Reshaping a nanobody against a Pallidibacillus glutaredoxin

The surface covered by this nanobody lay on a glutaredoxin family protein from Pallidibacillus. It combined a helical face, where hydrophobic side chains sat among lysines and acidic residues, with a neighbouring turn between strands.

Target sequence: MVELILYAREGCHLCEEAELQLKVLQTSFPFNVKQIDIETDDQLNLKYGLSIPVIEYKGQVIQEGKIDTGKLILILQKIMEDNGCTI

Starting nanobody: QVQLVESGGGLVQAGGSLRLSCAASGITDDLLAMAWYRQDPGKQRALVARIWLVGVTSYDDSVKGRFTISRDNAKNTVHLQMNSLKPEDTAVYYCNAIDNDTLADYWGQGTQVTVSS

Residues are numbered sequentially along each chain, without an antibody numbering scheme. All structures and outcomes here were computed rather than measured, and real binding may differ.

The helical face ran from Lys71 to Asp82 of the target, and the turn from Tyr57 to Gln60. The nanobody's CDR2 bridged them, while CDR3 lay along the helix, CDR1 touched Gln60 and Ile75, and the framework met the acidic Glu81 and Asp82. The starting nanobody served as the first working design.

The first variant, V56E in CDR2, left predicted affinity about the same. Valine had packed against the target's Lys58, and glutamate kept that contact while adding a salt bridge. An exposed ion pair may barely repay the cost of stripping water from its charges. Valine stayed.

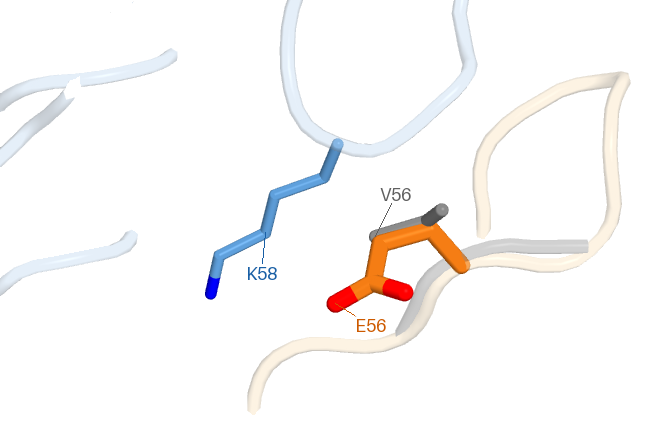
V56E beside the target's Lys58, with the old side chain gray, the new one orange and target residues blue. The close-ups each come from a single predicted structure, whose polar contacts are dashed; only those that persist from model to model count as bonds in the text.

L32F, in CDR1, was expected to bind about as well as the working design and was not adopted. Leucine had rested on the target's Gln60 and Ile75. The larger ring also reached Ile62, but the added contact brought no evident benefit.

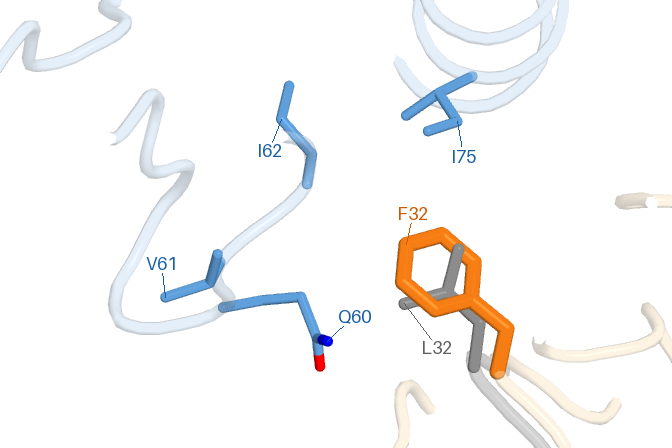
L32F with the target's Gln60, Val61, Ile62 and Ile75.

L103G, in CDR3, was predicted to diminish binding severely. Leucine had covered the target's Leu74, Ile75 and Lys71, and with glycine no reliable bound arrangement emerged. The substitution probably uncovered a hydrophobic patch and may also have loosened the loop.

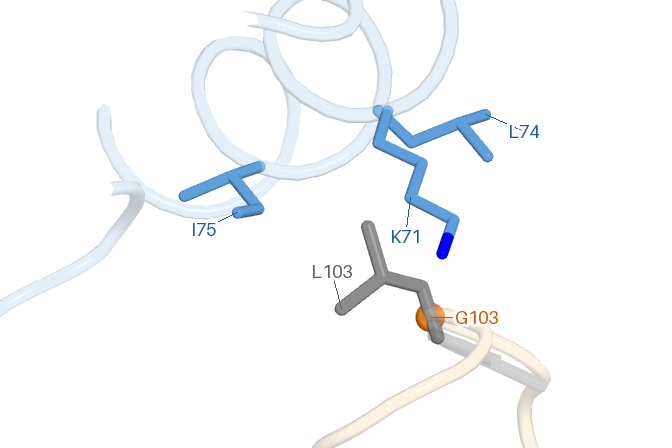
L103G overlaid on the earlier pose, with the target's Lys71, Leu74 and Ile75.

With S58R, in CDR2, predicted affinity fell sharply. The small serine had sat against the target's Asp82. Although arginine offered a complementary charge, the complex could no longer be modelled with confidence, suggesting too little room for so long a side chain.

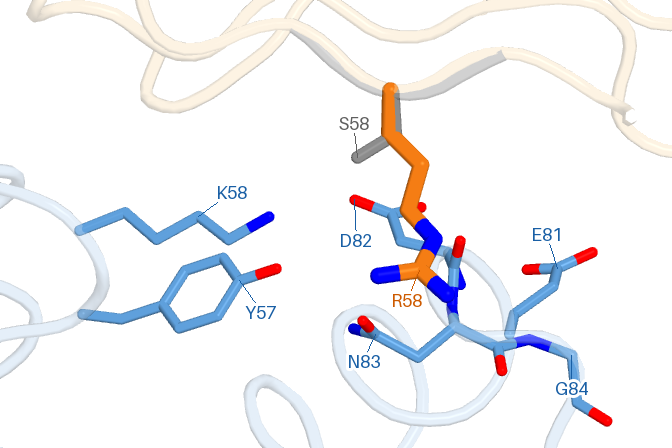
S58R overlaid on the earlier pose, near the target's Tyr57, Lys58, Glu81 and Asp82.

R50G, also in CDR2, was expected to be a far weaker binder. Arginine had formed salt bridges with the target's Glu81 and Asp82 and packed along Lys78. Glycine could supply neither charge nor packing, which likely explains why this variant found no convincing placement.

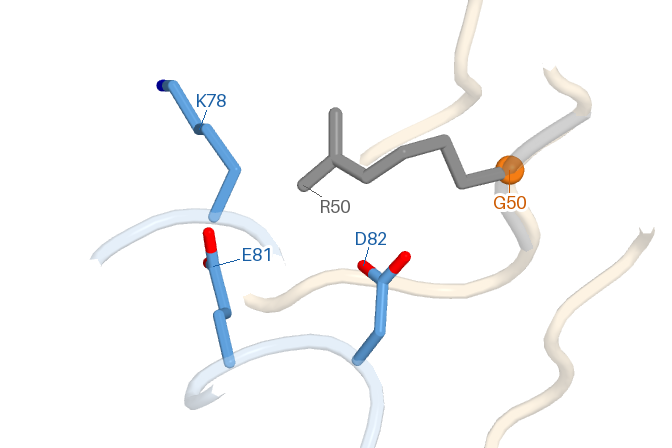
R50G overlaid on the earlier pose, with the target's Lys78, Glu81 and Asp82.

L32Y was predicted to bind more weakly. Like phenylalanine, tyrosine extended leucine's contacts to the target's Ile62, and it added a hydrogen bond to the backbone of Val61. Elsewhere, the nanobody's Trp52 lost its packing on Tyr57 and Ile75, and its Leu103 left Leu74. Since phenylalanine was tolerated, accommodating the hydroxyl may have shifted the binder.

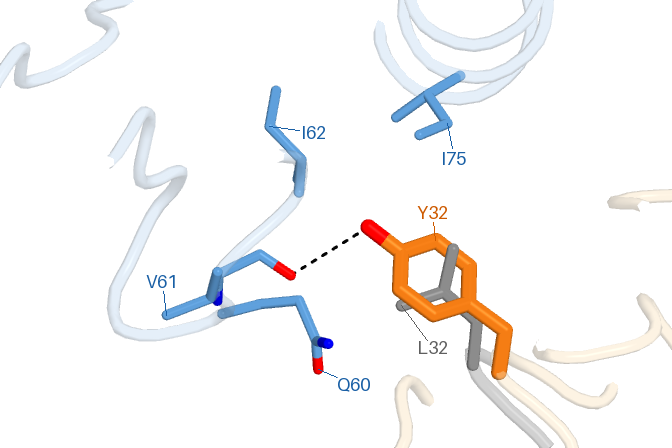
L32Y with the target's Gln60, Val61, Ile62 and Ile75.

S58A was predicted to boost binding and entered the working design. Alanine packed on the target's Asp82 as serine had, while the nanobody's Trp52 slipped out of contact with Tyr57. These contacts did not explain the gain. Perhaps serine's hydroxyl had been partly buried without a good partner, so that a plain methyl suited the space better.

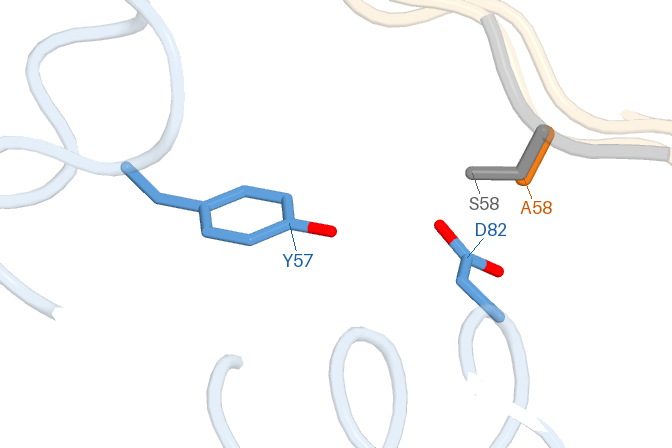
S58A with the target's Tyr57 and Asp82.

On this new background, V56Q produced no appreciable change in predicted affinity. Glutamine lay against the target's Lys58 much as valine had, although the nanobody's Trp52 lost touch with Gln60. The position seemed to accept a flexible polar side chain without profiting from it, and valine was retained.

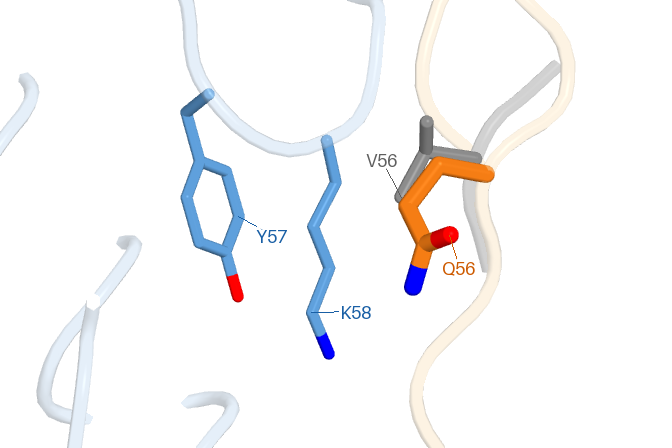
V56Q with the target's Tyr57 and Lys58.

V54A, in CDR2, was predicted to stabilize the complex and was carried forward alongside S58A. Valine had touched the target's Gly59 and Gln60 and made a backbone hydrogen bond to the latter. Alanine gave up Gly59 but kept both interactions with Gln60. Removing the branched side chain may have let the loop settle more comfortably against the turn.

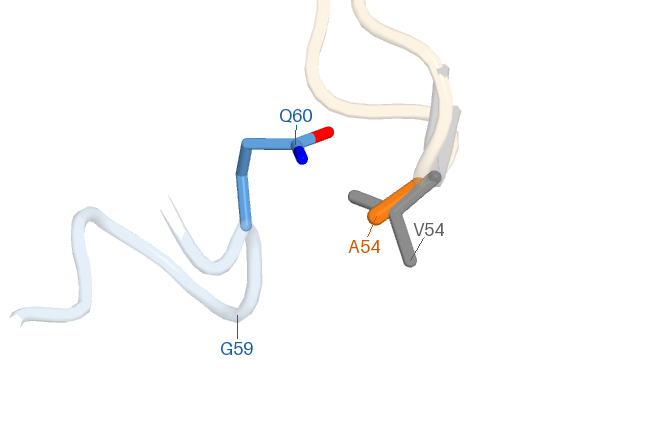
V54A with the target's Gly59 and Gln60.

For V56W, predicted affinity decreased greatly. Tryptophan preserved valine's packing on the target's Lys58 and added a hydrogen bond to its backbone. The nanobody's Trp52 gained packing on Asp82, but both it and Leu32 came away from Ile75. A bulky ring at the edge had apparently disturbed the hydrophobic centre.

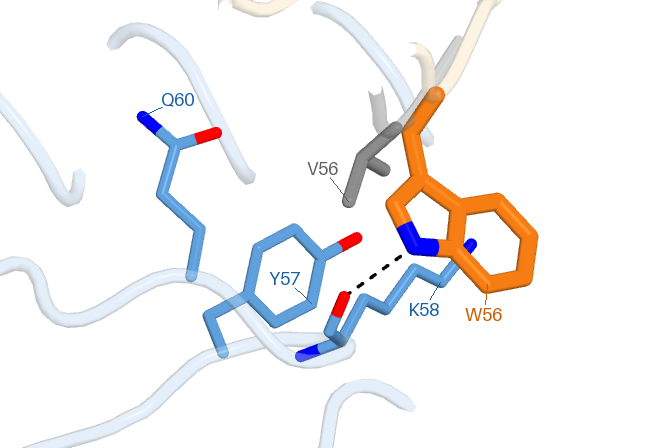
V56W with the target's Tyr57, Lys58 and Gln60.

W52S, in CDR2, was predicted to destabilize the complex drastically. Tryptophan had packed among the target's Gln60, Ile75, Lys78 and Ile79 while hydrogen bonding to Asp82. The variant docked differently, with serine only grazing Leu74, which suggested that the ring had anchored the original orientation.

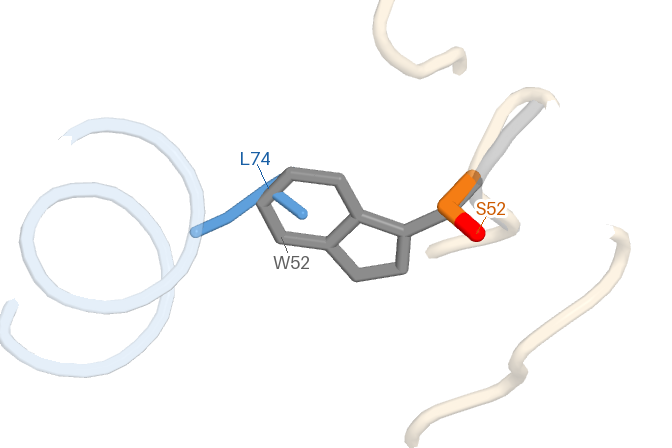
W52S with the target's Leu74, the earlier binder overlaid on the variant's pose.

W52L was also predicted to bind far more weakly, and it yielded no dependable model of the complex. Leucine was hydrophobic but had neither the indole's broad face nor its NH to donate to the target's Asp82. Hydrophobicity alone seemed insufficient, and tryptophan remained.

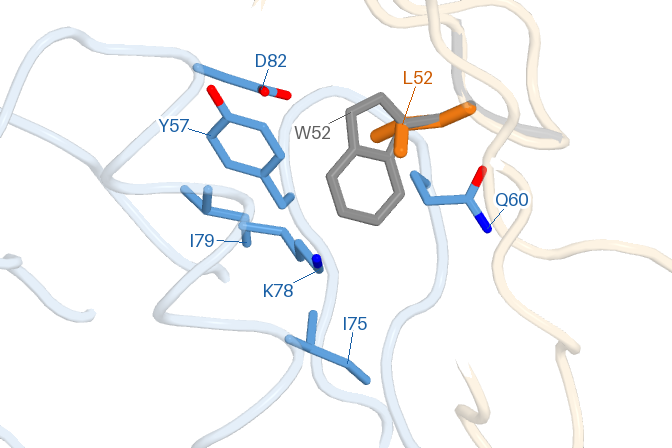
W52L overlaid on the earlier pose, among the target's Tyr57, Gln60, Ile75, Lys78, Ile79 and Asp82.

V56D lowered predicted affinity. Aspartate touched the target's Lys58, as valine had, but lacked the salt bridge seen with glutamate. The shorter side chain may have lost hydration without reaching a charged partner. The nanobody's Arg50 moved away from the like charge of the target's Lys78, but any relief was evidently too small to compensate.

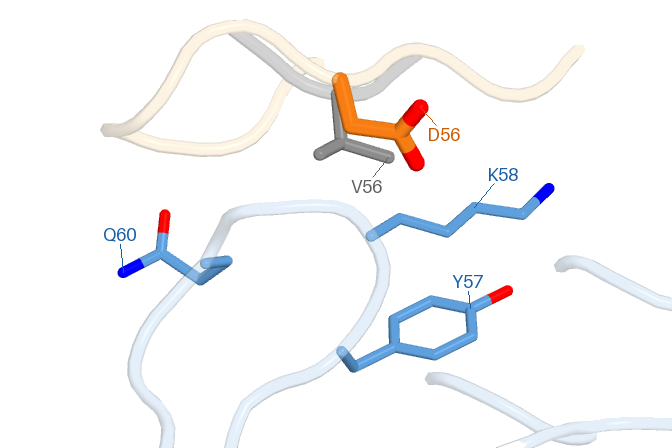
V56D with the target's Tyr57, Lys58 and Gln60.

A54L was expected to be a weaker binder than the working design. Leucine retained alanine's packing and backbone hydrogen bond with the target's Gln60, so the contacts revealed no cause. Together with the earlier gain on replacing valine, the result suggested that bulk was unwelcome here.

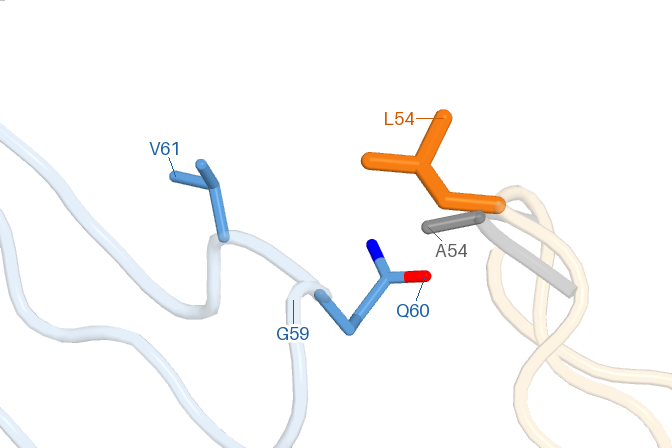
A54L with the target's Gly59, Gln60 and Val61.

A54G was likewise predicted to diminish binding. The backbone hydrogen bond to the target's Gln60 survived, but the packing disappeared with the methyl group, and glycine may have made the loop more mobile. Alanine, which was kept, appeared to balance contact against crowding.

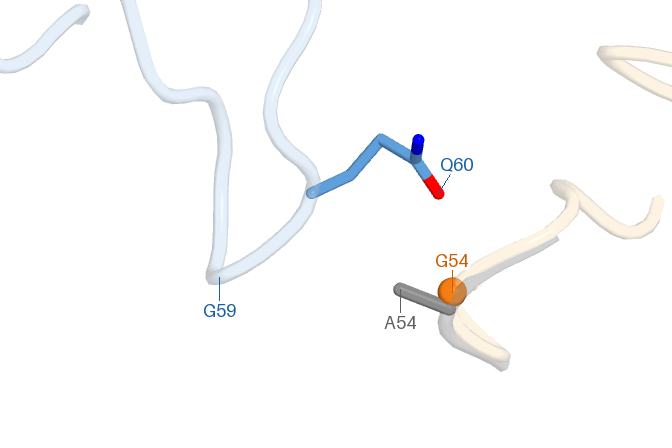
A54G with the target's Gly59 and Gln60.

D105S, in CDR3, left predicted binding essentially unchanged and was not taken up. Aspartate had formed a salt bridge with the target's Lys78, whereas serine made no persistent contact. The nanobody's Arg50 also drew away from that lysine, so reduced repulsion may have offset the loss, or the bridge may simply have contributed little.

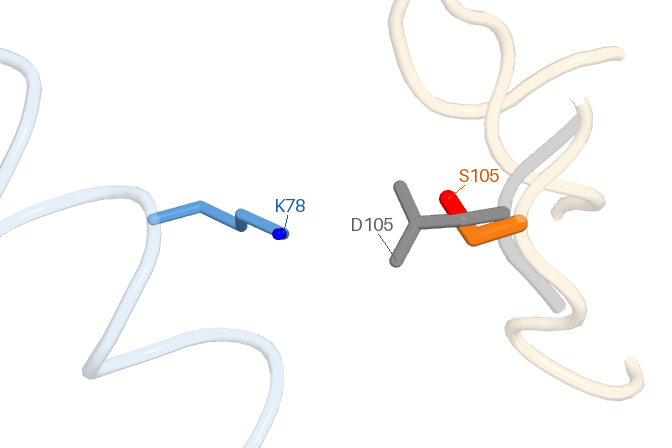
D105S with the target's Lys78.

The best design overall carried V54A+S58A. It was predicted to bind far more tightly than the starting nanobody, and its interface was modelled with confidence.

Final nanobody: QVQLVESGGGLVQAGGSLRLSCAASGITDDLLAMAWYRQDPGKQRALVARIWLAGVTAYDDSVKGRFTISRDNAKNTVHLQMNSLKPEDTAVYYCNAIDNDTLADYWGQGTQVTVSS

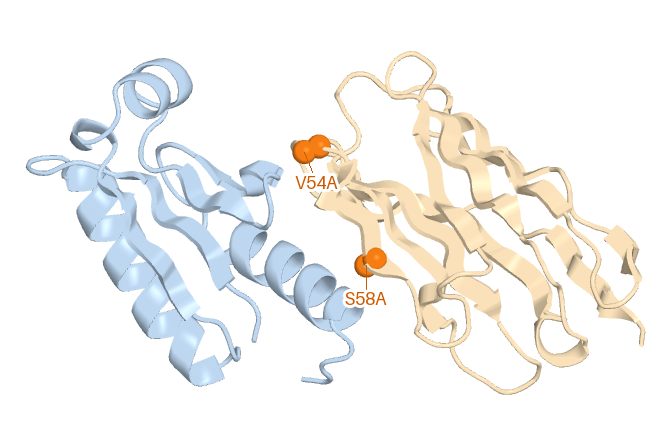
The final complex, with the target pale blue, the nanobody pale orange and the V54A+S58A side chains as orange spheres.

Against this target, the predictions favored a binder built around Trp52, Arg50 and Leu103. Position 52 called for a broad ring that could cover the target's Ile75 and Ile79 and donate a hydrogen bond to Asp82. Position 50 suited a long, positive side chain facing Glu81 and Asp82, and position 103 a hydrophobic one over Leu74 and Ile75, although only glycine was compared at those two sites.

Around these anchors, the predictions favored alanine at binder positions 54 and 58, and leucine or phenylalanine at 32. Position 56 accepted valine, glutamate or glutamine, and the charge at 105 appeared dispensable. They argued against shrinking the anchors, against added bulk at 54 or 58, and against Gly54, Asp56, Trp56 or Tyr32. A new hydrogen bond or salt bridge at the rim did not by itself raise predicted affinity, and those variants that gained a hydrogen bond but lost packing on the target's Ile75 fared worse.